Student: A lone tryptophan marks the binding site on this target, a bacterial acetyltransferase of the ribosomal protein N-acetylase type.

The target reads: MDISLELVSEKNAHEIYNFEIENRAYFEETLPSRGDEYYKTEIFYKIIKEIIEEQKCGQCYMYIIRDKSGKMVGRVNFFSIRNDETRTAELGYRIGKNENGKGYATEAVRMALEKGFKYYKFRRIEAGTSLDNRGSQRVLEKNGFVMTKRIENDMDVNGKWVDSLVFEKIMA

The starting 68-residue minibinder reads: DDDDEELRAYFRREFRRYYRRYYRRRYGEDGDDEDFEEEAEELFERYYREFKRYFFNGGDPSRFFRRL

A model of the two together, with the target as the first chain:
């Protein structure tokens, strides 16, 4: 399976915008809503510019997932990065509604972990998902994450508080 | 920033909604509402930018408060 990860920049910001709009309803089924204001053009591009500046400072890294034709099929992010001795980052991803079931999430997370441990030198990578999101749990497990915590009624998903699961993968 | 006033209002509501749950878990039903309101506003003003960034990167808002 041939996918690539491309760091977010001003050149590809419009693809992210279109992707987020096209998949908003789908993502809001399993993730907290970002609200209507996020999707206004001026606000969205302002946020992307802020993210690009934070990437330059090592505070986050947002990647577009592209299939072999170059089409954006998802994104994968490192964020909440601690630059102390723990070198811990959180990892999140999302795949477009019409791109599920093709192995993209599993492969993108594998590629991101390689960057995280080998290039960014993270020592520990965390990821969270809901108890009801079996697909995400499987993606993390296939990539060698282990569950460390279950927190009752922790995430608001589509207006309902559900349990969250915390996963981690440690270098070494 | 005046040009994202509605965005700030949205995140103030979300921040307070999630912080109230964290607050109740920490202090139980004995938590003082006036202390909550003062603390929530102070923390929002201090952490708004980080909370917004965490949210947009895909972070679960509840975990944000456990990391503070």

Tutor: Nothing here comes from an assay; every structure and effect on binding is a model's prediction.

Student: Binder R21 touches target W161 and the N153 backbone, while binder F55 rests on target R34. With R21E and F55L, would the complex be more or less stable?

Tutor: Far less stable, by prediction. No reliable pose emerges, so contacts cannot say which mutation is responsible.

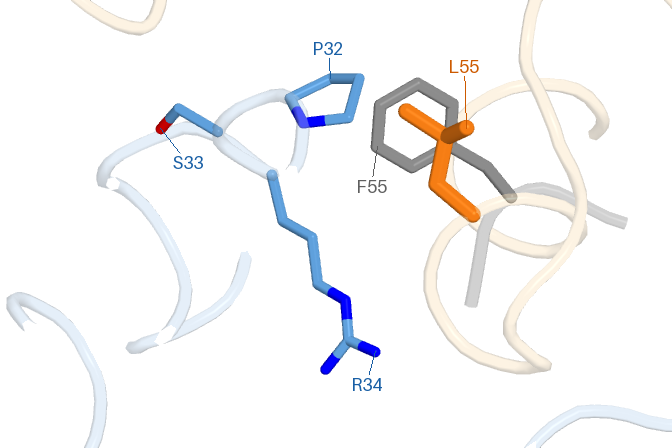
F55L beside target P32, S33 and R34, with the old side chain gray, the new orange and target residues blue. Dashes in these pictures mark polar contacts in a single prediction; the text counts only contacts that most of the models share.

Student: Binder P61 grazes target P32, and binder R63 forms a salt bridge with target E90. Are P61D and R63Y likely to make the binder stickier?

Tutor: No, it is predicted to be far less sticky, with no dependable placement. Losing the bridge or altering the start of helix 3 might explain it.

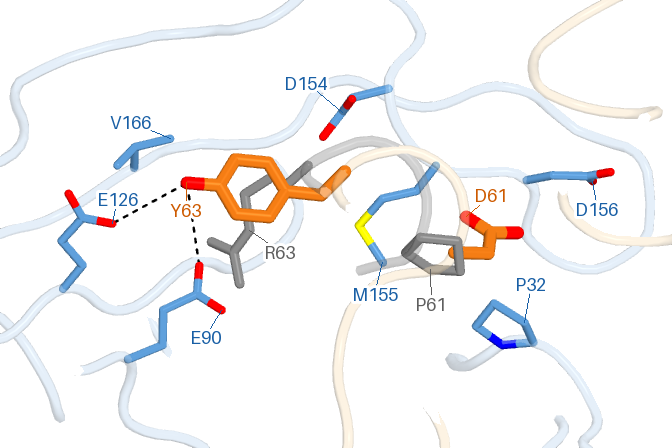
R63Y and P61D near target P32, E90 and D154.

Student: Binder Y10 brushes target R34; binder Y54 lies against target F79 and S80 and hydrogen-bonds to E90. Should Y10F with Y54R be avoided?

Tutor: Yes, predicted binding drops. The phenylalanine meets target E37, Y38, I43 and I47, and the arginine bonds to target S80 and E90 but leaves F79. Binder F56 also loses its backbone bonds to target R34 and R75, which may contribute.

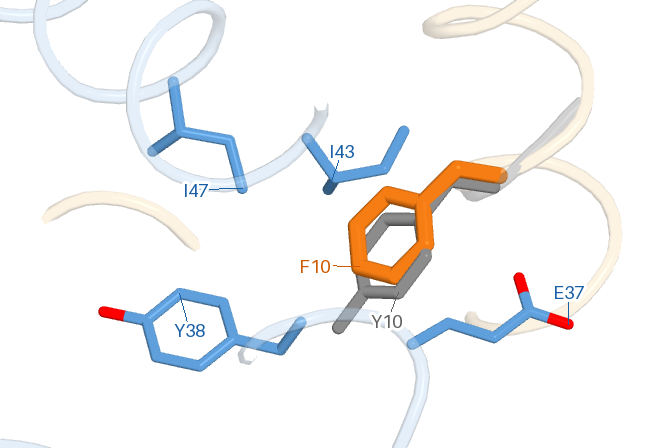
Y10F among target E37, Y38, I43 and I47, with the old binder overlaid on the new pose.

Student: Binder K52 pairs with target E50, and binder D60 touches target M155 near D154. Would skipping K52N with D60R mean missing a better binder?

Tutor: No, modelled binding is about the same, so the start remains the running best. The arginine reaches target G128 and removes a repulsion, perhaps offsetting lost salt bridges to target E50 and D154.

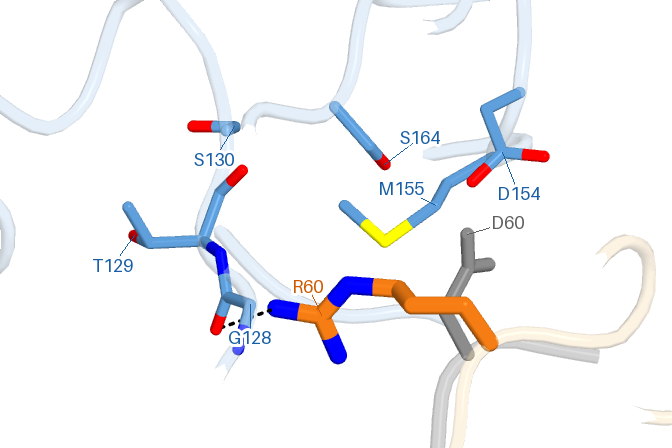
D60R near target G128, D154 and M155.

Student: Binder G59 skims target F79, and binder R63 still pairs with target E90. What is the net effect of G59L and R63F?

Tutor: A predicted loss. Leucine contacts target L31, T129 and M155, and phenylalanine target D154 and M155. The added packing may not repay the lost salt bridge or loop flexibility.

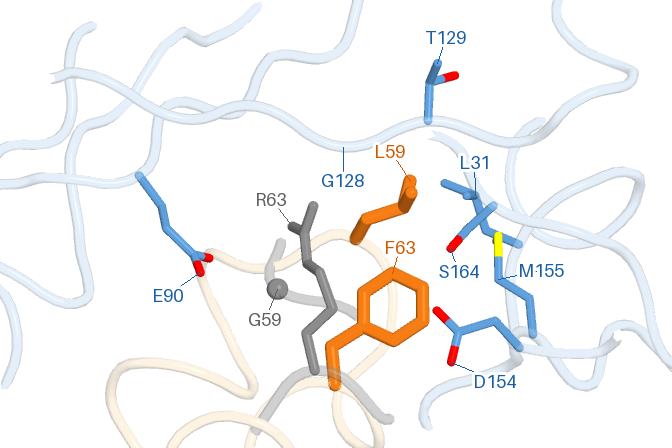
R63F and G59L near target L31, E90 and M155.

Student: Binder D1 hardly reaches target K46, while binder R17 bridges to target D156. How stable would the complex be with D1Y and R17A?

Tutor: Far less stable in the model, with no trustworthy pose. Removing the bridge is a plausible cause, though not isolated.

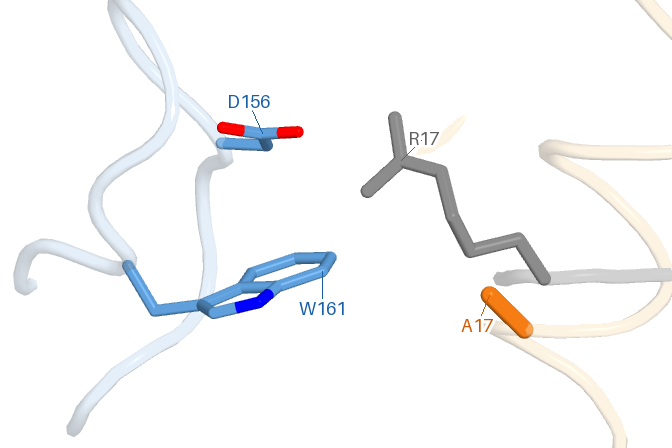
R17A near target D156 and W161, with the variant overlaid on the earlier pose.

Student: Binder D1 and Y10 only brush target K46 and R34, respectively. Would D1F and Y10D make it stickier?

Tutor: No, expect it to be less sticky. Phenylalanine lies against target K46, I47 and E50, but aspartate lands near target E37, where like charges probably repel.

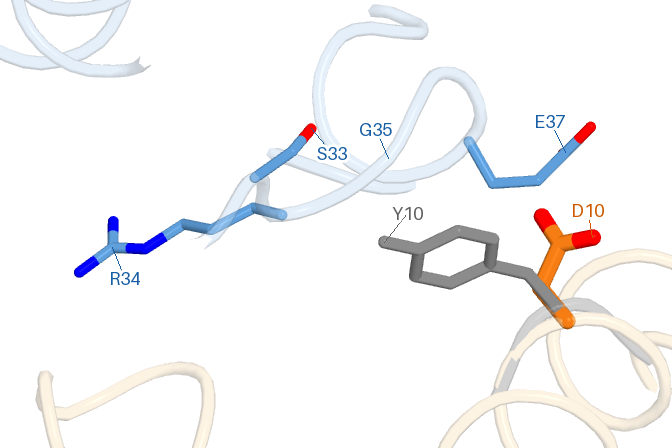
Y10D near target R34 and E37.

Student: Binder F11 has no lasting target contact, and binder G58 grazes target R34 and F79. Should I avoid F11H with G58Q?

Tutor: No, the pair boosts predicted binding and becomes the running best. Histidine makes no steady contact, while glutamine hydrogen-bonds to target R34 and R94 and rests against R75. Its amide seems suited to these arginines, though the mutations aren't separated.

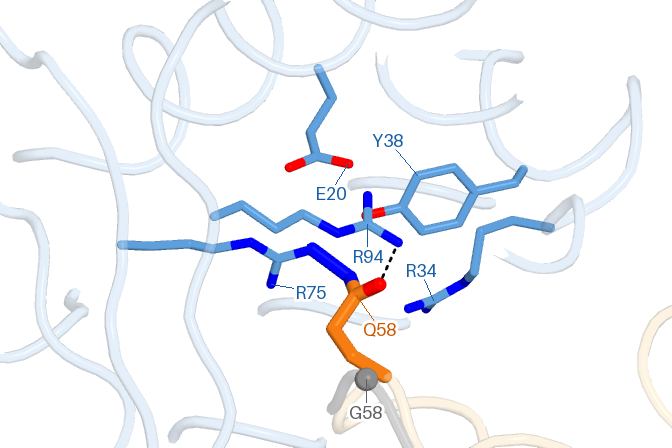
G58Q among target R34, R75 and R94.

Student: Binder R13 now pairs with target E37, and binder D60 remains by target D154 and M155. If I drop R13E with D60E from the panel, do I miss a better binder?

Tutor: No, computed binding declines. The bridge disappears, and binder E60 merely keeps the packing on target M155. Extra negative charge probably suits these acidic surroundings poorly.

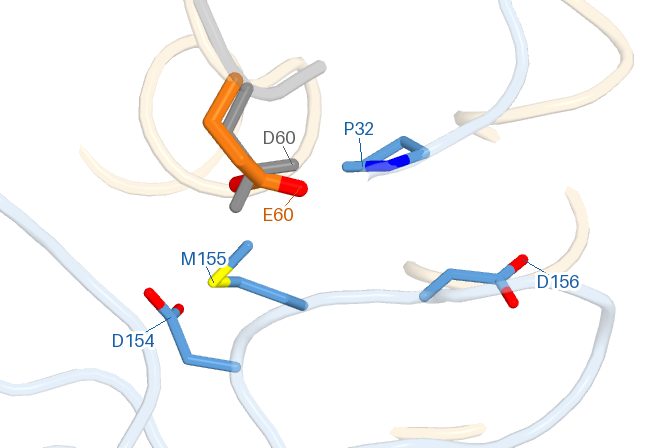
D60E near target D154 and M155.

Student: Binder R25 bonds to the target's N153 backbone and, like binder S62, touches target W161; binder D60 neighbors target D154. What is the net effect of R25Q, D60N and S62N?

Tutor: A predicted gain, and all three carry forward. Glutamine keeps both contacts, binder N62 touches target D154 and W161, and binder N60 hydrogen-bonds to target D154's side chain and backbone. Turning repulsion into hydrogen bonding plausibly helps.

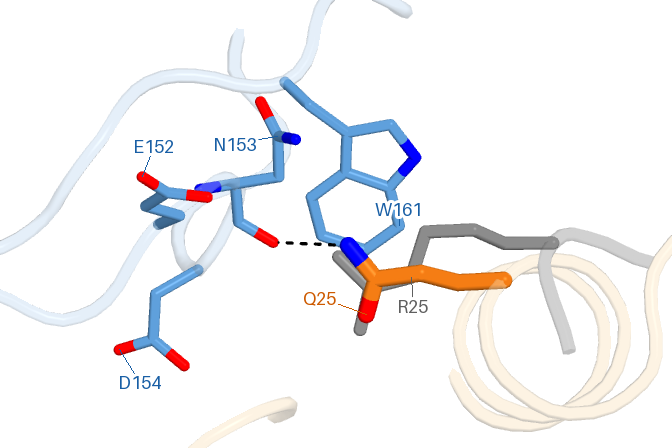
R25Q beside target N153 and W161.

Student: Binder Y10 now bonds to the target's R34 backbone and touches E37, Y38 and I43; binder Y54 still meets target F79, S80 and E90. Would Y10F and Y54R make this complex more or less stable?

Tutor: Far less stable, the model says. Phenylalanine cannot make the hydroxyl's bond and shifts toward target R34 and G35. Arginine again bonds to target S80 and E90 while leaving F79, so two packing patches appear to suffer.

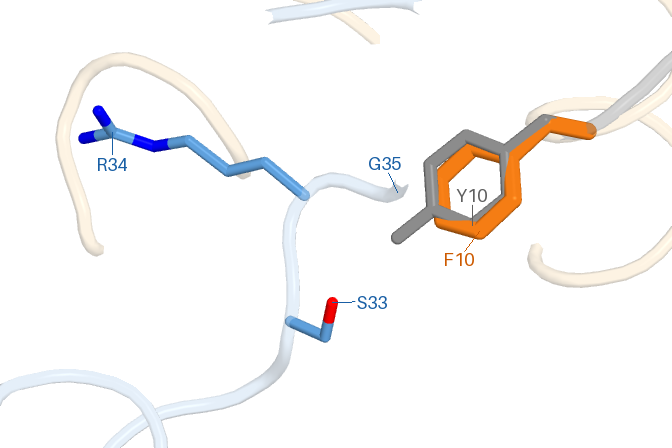
Y10F near target S33, R34 and G35, with the old binder overlaid on the new pose.

Student: Binder E6 touches target I43 and pairs with K46, near E42. Binder Y54 has those same three partners. Are E6D and Y54H likely to add stickiness?

Tutor: No, predicted binding weakens. Aspartate keeps only the bridge, and histidine only bonds to target S80. Both smaller side chains give up packing, a likely cost.

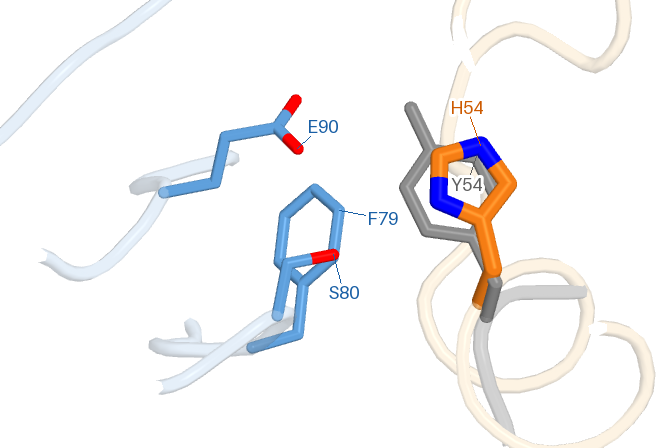
Y54H beside target F79, S80 and E90.

Student: Binder R53 pairs with target E54 and touches Q59; binder N57 bonds to target N77 and touches C60 and F79. Should R53I with N57A be avoided?

Tutor: No, modelled binding improves, giving a new running best. Isoleucine contacts target E54 and C60; alanine keeps target F79 and bonds through its backbone to target R94. Binder R49 takes over the salt bridge. This partly greasy patch may prefer nonpolar side chains.

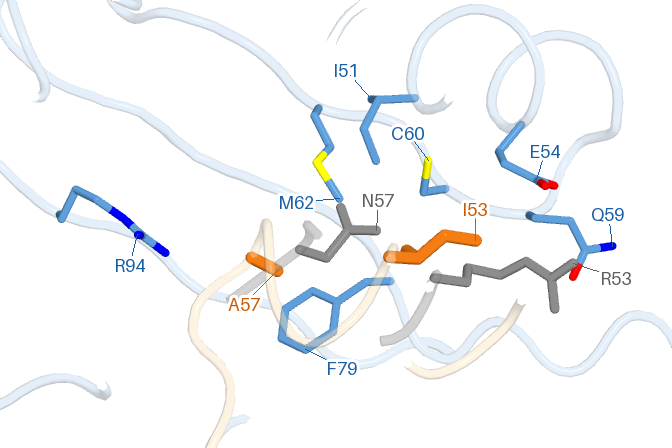
N57A and R53I near target E54, C60, F79 and R94.

Student: Binder Y10 and Y18 bond to the target backbone at R34 and S33, respectively; binder E39 has no steady partner. Would omitting Y10F, Y18F and E39L cost me a better binder?

Tutor: No, predicted binding is about equal, so the running best stands. Both bonds vanish, but binder F10 stays on target E37, Y38 and I43, and binder F18 on target P32. Leucine finds no partner. The rings may matter more than their hydroxyls.

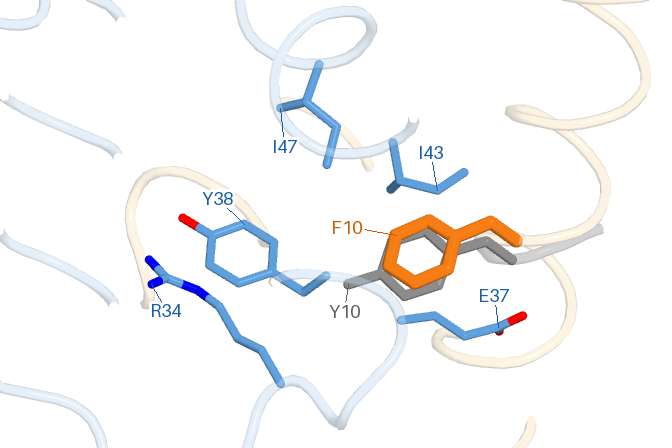
Y10F among target R34, E37, Y38 and I43.

Student: Binder L43 lacks a steady contact, and binder Y54 now touches just target F79. What do L43Y and Y54R do overall?

Tutor: They bring a net loss in computed binding. The new tyrosine finds no partner, while arginine keeps target F79 and adds bonds to S80 and E90. Those contacts don't explain the loss, though a few elsewhere disappear.

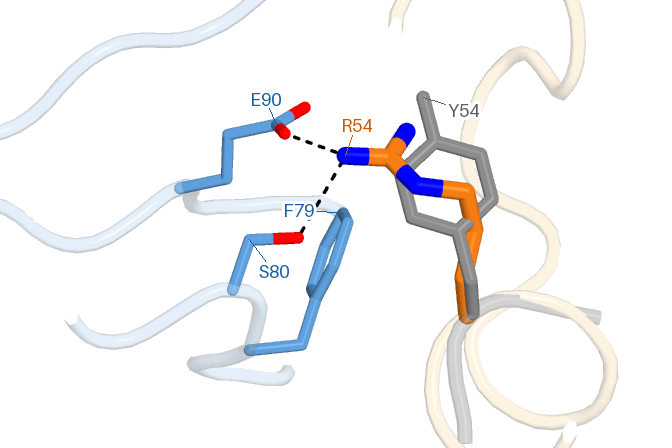
Y54R beside target F79, S80 and E90.

Student: Binder E6 meets target I43 and K46, binder F55 target R34, and binder N62 target D154 and W161. Would E6T, F55Y and N62D raise or lower the complex's stability?

Tutor: Lower it, by prediction. Threonine loses the salt bridge, tyrosine keeps the old contacts, and aspartate trades target D154 for the D156 backbone. Binder Q58 also loses bonds to target P32 and R34. Any of these losses could contribute.

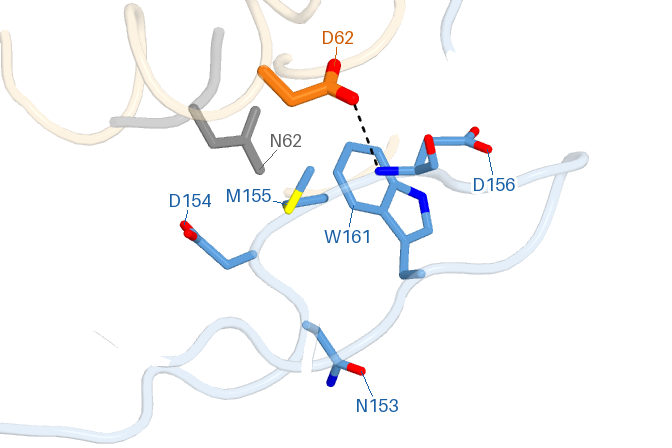
N62D near target D154, D156 and W161.

Student: Which design comes out best overall?

Tutor: The one carrying F11H, R25Q, R53I, N57A, G58Q, D60N and S62N. It has a confidently modelled interface and is predicted to bind far better than the start.

Its sequence is: DDDDEELRAYHRREFRRYYRRYYRQRYGEDGDDEDFEEEAEELFERYYREFKIYFFAQGNPNRFFRRL

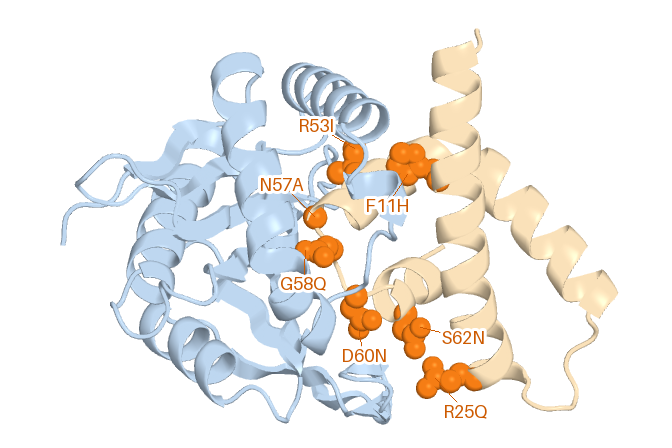
The final complex, with the target pale blue, the binder pale orange and changed side chains as orange spheres.

Student: So what does this target want from a binder?

Tutor: The predictions favor an aromatic center: binder Y10 against target Y38, I43 and I47, binder F56 against target Y38, I47, I51 and M62, and binder Y54 on target F79. Nearby, they favor nonpolar side chains at binder positions 53 and 57. Neutral amides suit the polar patches, with binder Q58 reaching target R34 and R94, and binder Q25, N60 and N62 lining the target's stretch from N153 to W161. Around the edge, binder R13 and R63 pair with target E37 and E90, and binder E6 with target K46.

They argue against removing those salt bridges, placing acids beside target E37 or D154, and replacing binder Y54, a change that loses in every round containing it. Binder R17, R21 and F55 also deserve caution. Since the mutations always come in groups, each single-position preference remains an inference.